# Shaping a minibinder against a Vibrio cytochrome c

A valine in this Vibrio cytochrome c, at the end of a helix, offers a binder both a nonpolar side chain to pack against and a backbone available for hydrogen bonds. It belongs to a largely helical site, which was approached with an 89-residue minibinder.

Target sequence: MKYIPLLLSLLIPSLVQAHSQAVEEAAIEARQNAFTEIEIQLEQTEQIIDEDNTDWENLESLSKALQKHSQTLAVSFPIGSLENSRANADVWSKPEKFNMLMQQMDAGFQQIYQASQEKDAILAEQGVEQANDTCRACHRSYRSRF

Starting binder: SEEEQDRMMEMLIKMIMMFQEMIEMLMKMLQQVREERKKRKKNGGGGPDGEEAEQALQAMEIMLEAMIQFLQAMLEVLYKMLMELQKNQ

The predicted pose of the binder on its target:
Amino acid sequence: MKYIPLLLSLLIPSLVQAHSQAVEEAAIEARQNAFTEIEIQLEQTEQIIDEDNTDWENLESLSKALQKHSQTLAVSFPIGSLENSRANADVWSKPEKFNMLMQQMDAGFQQIYQASQEKDAILAEQGVEQANDTCRACHRSYRSRF
Amino acid sequence: SEEEQDRMMEMLIKMIMMFQEMIEMLMKMLQQVREERKKRKKNGGGGPDGEEAEQALQAMEIMLEAMIQFLQAMLEVLYKMLMELQKNQ
Repeated sequence: MKYIPLLLSLLIPSLVQAHSQAVEEAAIEARQNAFTEIEIQLEQTEQIIDEDNTDWENLESLSKALQKHSQTLAVSFPIGSLENSRANADVWSKPEKFNMLMQQMDAGFQQIYQASQEKDAILAEQGVEQANDTCRACHRSYRSRF
Repeated sequence: SEEEQDRMMEMLIKMIMMFQEMIEMLMKMLQQVREERKKRKKNGGGGPDGEEAEQALQAMEIMLEAMIQFLQAMLEVLYKMLMELQKNQ
């Protein structure tokens, strides 16, 4: 009985560290999956836009899926996990630039959605170009280390 | 339905954000408790009043660590649920 407080004080710090690592691993997997799906779905979106009779319903569905992945990314970089990753530590010291890139990518996805509603292929192409440029930079920087 | 999945995904993202903010706040509080304990040991850890204050700070540190551990466990589950919804897209 006298050792229970001592054991708790030794076990709790170790459990916090173990759960922090599990959260980090889950967050890395979530953001890696989100970036992979964005890359695939942007390629699919490009193919739809290049067709003579654009499938606007499919474009709407893809743009909604892209926005969901963007939302996943917004929560997949917990601060605790970033301190332990060591990769691109300078990137995490300037989170405003990263957040701005994420907002620009999401804005591109929203523009694709708007284009699907207005049936405007030029608007869709512009949204895809903006999202694709931003996504490539983010995906290369973070895929292997997050 | 697709609409139910969208509402579920939105809810999960909001919960993840809330838990991340709570963990950040608790980690700041934990850091403050640890710094206070370190300062008190350096400046004069002797005497009855110093021992009582140390025991209170130690109890607070243990409680904060337990709260963080609980939130981190829930956060891991929330990320796994989010991943499952992503696969169904």

The binder's first helix ran past target K68, Q71 and that valine, V75, while its second followed the target from S9 to N33 and also reached H69, T72 and V75. All structures and effects of substitutions described here were computed, and none was measured. Each candidate was compared with its parent, the best design at that point.

## 1. E24Q+Q89S

Binder E24, in the first helix, grazed target I79, and the terminal Q89 grazed target A65 and K68. Predicted binding after E24Q+Q89S remained comparable. Q24 still brushed I79, S89 had no steady partner, and binder Q86 gained a hydrogen bond to target T72. Both substituted positions were probably too peripheral to matter.

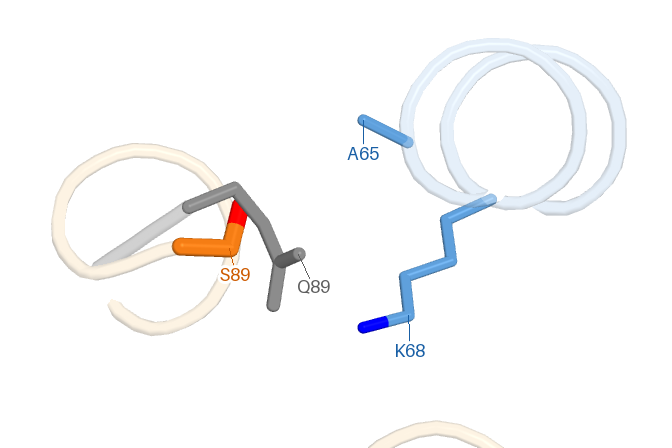
Q89S near target A65 and K68, with the old side chain gray, the new one orange and target residues blue. The close-ups each come from a single predicted structure, whose polar contacts are dashed; the description keeps to bonds found in a majority of the models.

## 2. E65S

Binder E65, in the second helix, packed against target I12. E65S was predicted to be a wash. Serine kept that contact, although binder I62 lost target S9, so the glutamate's charge appeared dispensable.

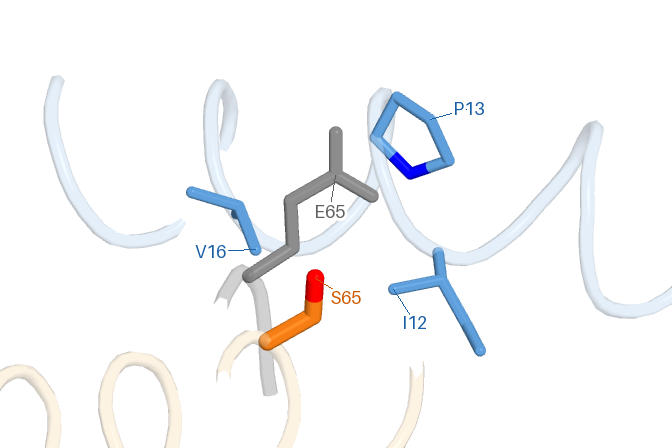
E65S with target I12, P13 and V16.

## 3. L82M+M83E

Late in the second helix, binder L82 rested on target T72, and M83 on target E29, A30 and N33. In the model, L82M+M83E seemed inconsequential for binding. The complex could not be placed with confidence, however, which left the result uncertain and unexplained.

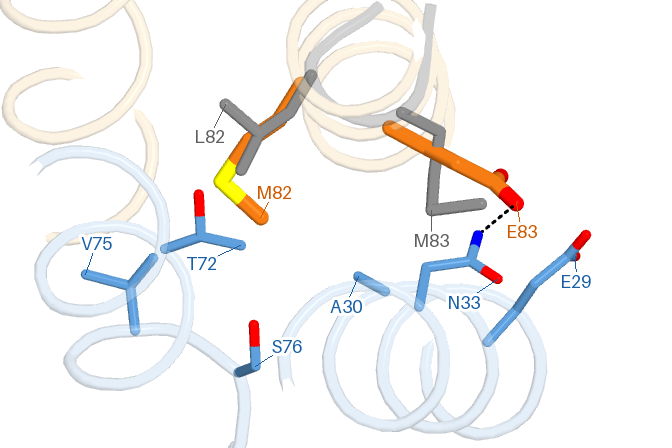
L82M+M83E with target E29, A30, N33 and T72.

## 4. Q32G

Binder Q32, in the first helix, had no lasting contact with the target. Evaluation of Q32G suggested unchanged predicted binding. Glycine made no contact either, and binder Q86 lost its hydrogen bond to target H69. Glycine tends to weaken helices, but no cost was evident this far from the interface.

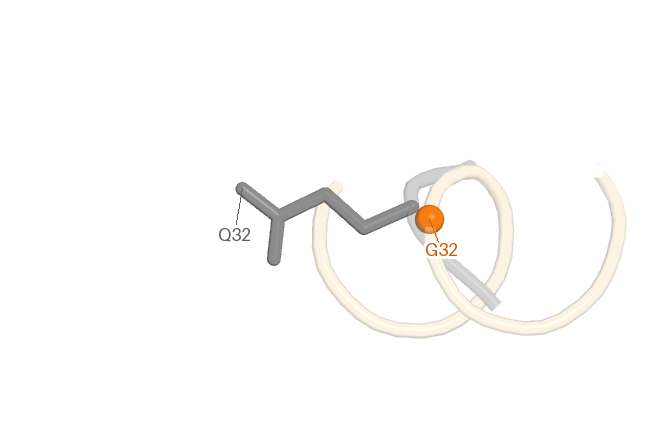
Q32G, with no target residue close enough to be drawn.

## 5. E76Q

Binder E76, in the second helix, lay against target A22. With E76Q, the modelled association was on par with the parent's. Glutamine only skimmed target A22, V23 and A26, nonpolar residues that offer little to either an acid or an amide.

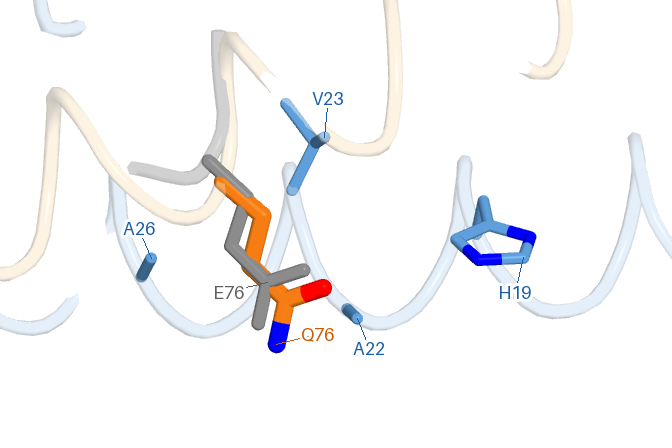
E76Q with target A22, V23 and A26.

## 6. I13V+E65Q

Binder I13, in the first helix, packed on target Q71, and binder E65 on target I12. Computed binding after I13V+E65Q stayed comparable. The smaller valine still reached Q71, which may explain the tolerance, while Q65 lightly touched target I12 and V16.

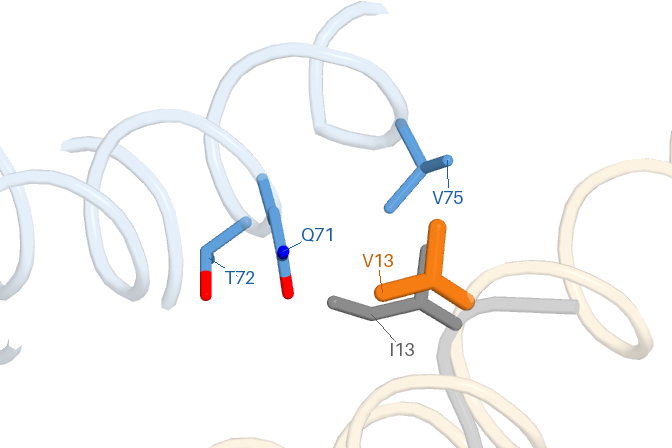
I13V with target Q71, T72 and V75.

## 7. E24I+E65Q

Binder E24 sat at the edge of target I79, and binder E65 against target I12. By prediction, E24I+E65Q was likely neither gain nor loss. No reliable arrangement emerged, so whether the new isoleucine met I79 remained unknown.

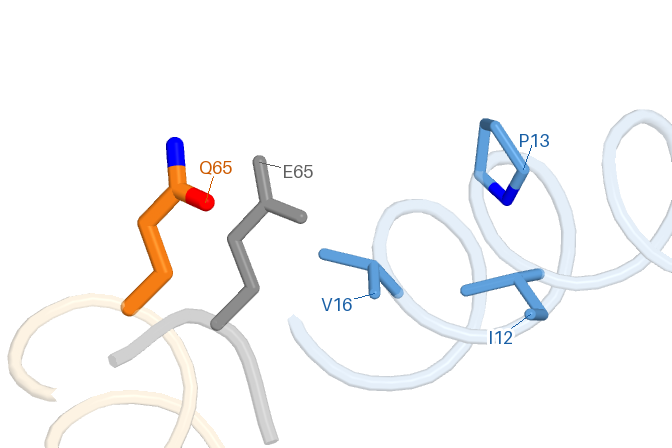
E65Q with target I12, P13 and V16.

## 8. Q72N

Binder Q72, midway along the second helix, packed against target H19, S20 and V23. Q72N seemed to make no difference to predicted binding. Asparagine keeps the amide on a shorter arm, but the binder's position was too uncertain to show whether it reached those partners.

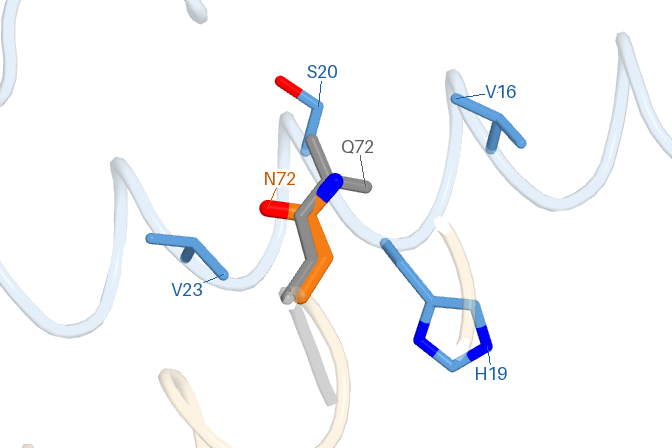
Q72N with target H19, S20 and V23.

## 9. D6N

Early in the first helix, binder D6 packed on target K68 and formed a salt bridge with it. The calculation for D6N suggested unchanged binding. Neutral asparagine cannot form that bridge, but without a trustworthy pose this was weak evidence that the charge was expendable.

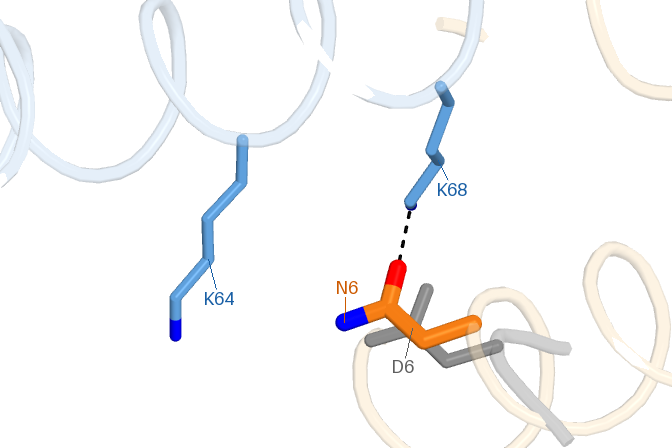
D6N with target K64 and K68.

## 10. Q69I

Binder Q69, in the second helix, lay on target L15 and H19. For the binder carrying Q69I, predicted association was favored over the parent's. Isoleucine kept both partners and added target V16, although binder I62 lost target S9 and binder Q86 lost its hydrogen bond to target H69. A branched hydrocarbon probably suited this leucine and valine patch better than a polar amide did. The candidate became the parent.

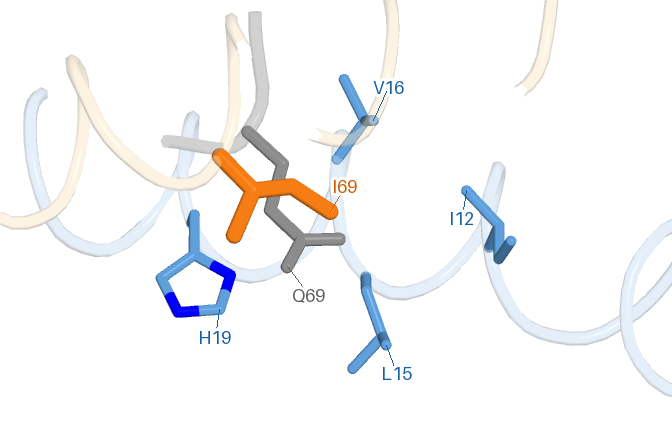
Q69I with target L15, V16 and H19.

## 11. M9F

Binder M9, in the first helix, packed against target K68. Predicted binding after M9F improved greatly. Phenylalanine contacted both K68 and target Q71, while binder Q86 regained its hydrogen bond to target H69 and gave up one to N33. Lysine and glutamine have methylene stretches beneath their polar tips, and a broad, rigid ring plausibly covered these better than flexible methionine. M9F was carried forward with Q69I.

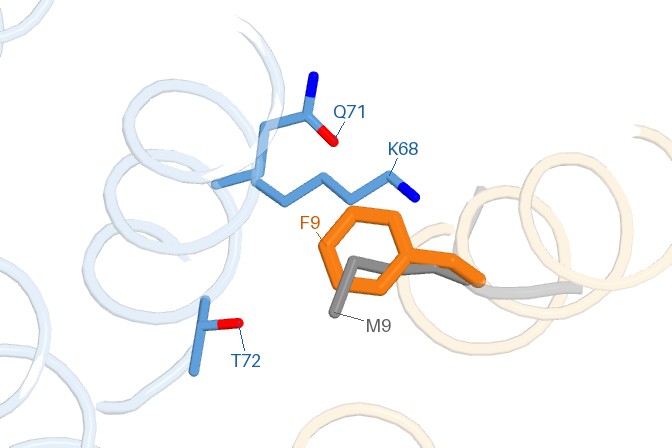
M9F with target K68, Q71 and T72.

## 12. A73E

Binder A73, in the second helix, only just reached target H19. A73E was computed to be a wash. Glutamate packed on H19 and hydrogen bonded to it, while binder Q72 lost target S20. That loss, or the cost of taking a carboxylate out of water, may have offset the new bond.

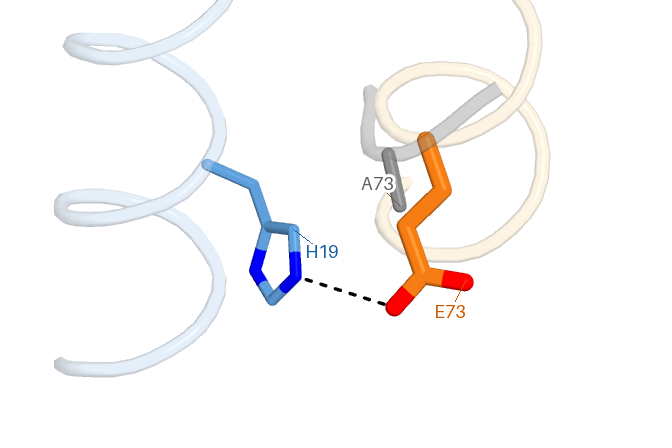
A73E with target H19.

## 13. E24D

Binder E24 still made glancing contact with target I79. E24D appeared immaterial to modelled binding. The shorter aspartate had no steady partner, again suggesting that this position contributed little.

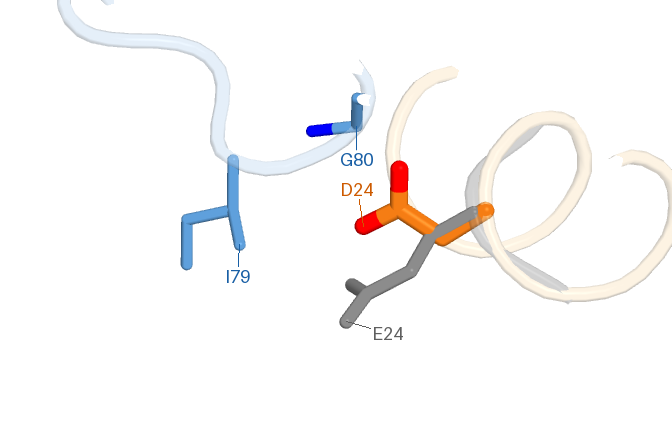
E24D with target I79 and G80.

## 14. Q20A+A66L

Binder Q20, in the first helix, hydrogen bonded to the backbone of target V75, while binder A66, in the second, had no consistent contact. The prediction for Q20A+A66L pointed to better binding. Alanine gave up the hydrogen bond and merely brushed target P78, whereas leucine packed on target I12. Added nonpolar contact is a plausible cause, but neither substitution was tested alone, so the credit could not be divided. Both entered the parent.

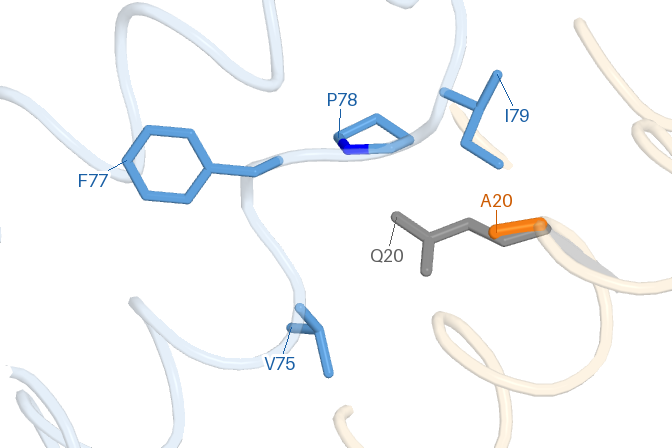
Q20A with target V75, P78 and I79.

## 15. E65Q+E76I

In this parent, binder E65 packed on target I12, P13 and V16, and binder E76 skimmed target A22, V23 and A26. With E65Q+E76I, the expected association matched the parent's. I76 packed on A22 and V23, but Q65 lost P13. Elsewhere, binder E2 gained a salt bridge to target K64 and binder M83 lost target N33. These gains and losses may have cancelled.

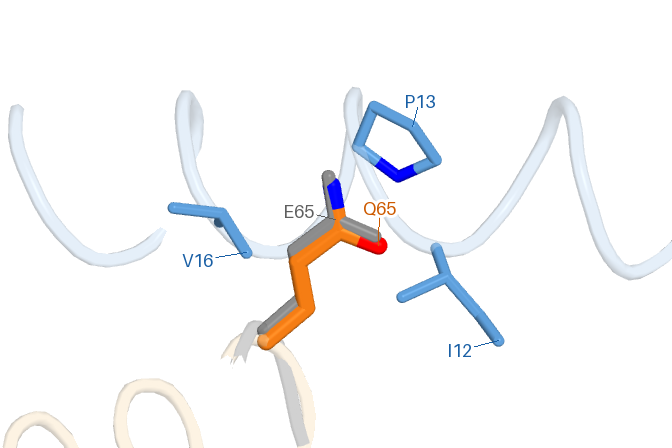
E65Q with target I12, P13 and V16.

## 16. E65Q+Q89S

Binder E65 covered target I12, P13 and V16, and binder Q89 grazed target K68. Modelled binding after E65Q+Q89S remained comparable. Q65 kept I12 and V16, S89 had no stable contact, and binder M83 lost target E29. The forfeited contacts were apparently minor.

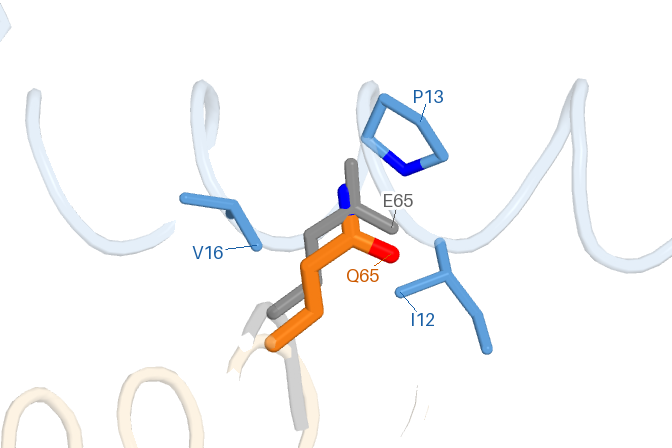
E65Q beside target I12, P13 and V16.

## 17. I13V+E76I

Binder I13 now packed on target Q71 and V75, while binder E76 lightly touched target A22, V23 and A26. I13V+E76I was likely a wash for predicted binding. Valine retained only V75, and I76 again packed on A22 and V23. Binder M27 gained target V16, and binder M83 lost target N33. Packing seemed to have been redistributed without net benefit.

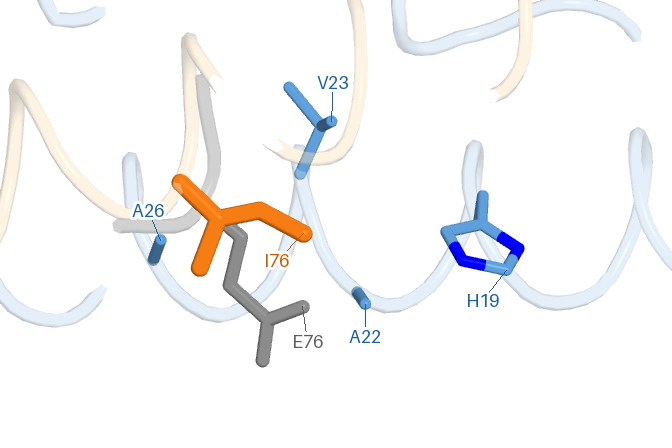
E76I with target A22, V23 and A26.

## What the target asks of a binder

The best design came from candidate 14 and carried M9F+Q20A+A66L+Q69I. Its interface was modelled with confidence, and its predicted binding was far better than that of the starting design.

Final binder: SEEEQDRMFEMLIKMIMMFAEMIEMLMKMLQQVREERKKRKKNGGGGPDGEEAEQALQAMEIMLELMIIFLQAMLEVLYKMLMELQKNQ

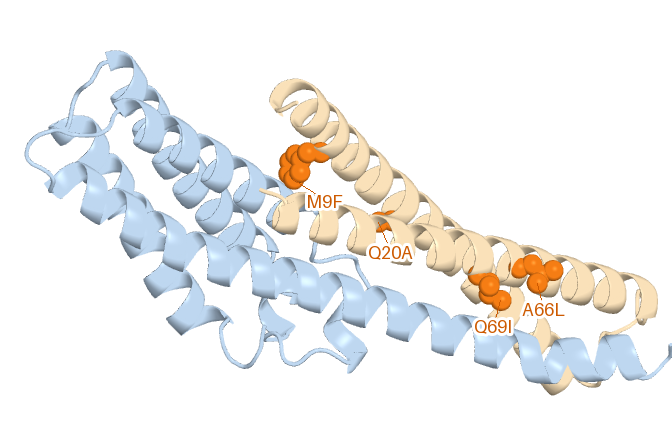
The final complex, with the target pale blue, the binder pale orange and the substituted side chains as orange spheres.

The predictions most strongly favored an aromatic ring at binder position 9, across target K68 and Q71. They also favored a branched nonpolar residue at binder position 69, against target L15, V16 and H19, and leucine at 66, on target I12, together with alanine at 20.

The surrounding interface rested on nonpolar binder residues: I13, I16 and M17 on target V75, L75 on target V23, L82 on target T72, and M83 near target A30. Binder Y79 packed on target A26, A27 and A30 while hydrogen bonding to the V75 backbone. Polar support came from binder D6 at target K68, binder Q72 at target H19 and S20, and binder Q86 at target H69 and T72. Several of these positions were never varied, so their requirements remained inferences from the structure.

No candidate was predicted to be clearly worse than its parent, but D6N, Q72N, L82M+M83E and E24I+E65Q left the pose uncertain and are best avoided. The predictions offered no reward for the substitutions tried at binder positions 24, 32, 65, 73, 76 and 89, even where a hydrogen bond or nonpolar contact was added. They favored fuller nonpolar coverage of two particular target patches, one from I12 to H19 and the other between K68 and Q71.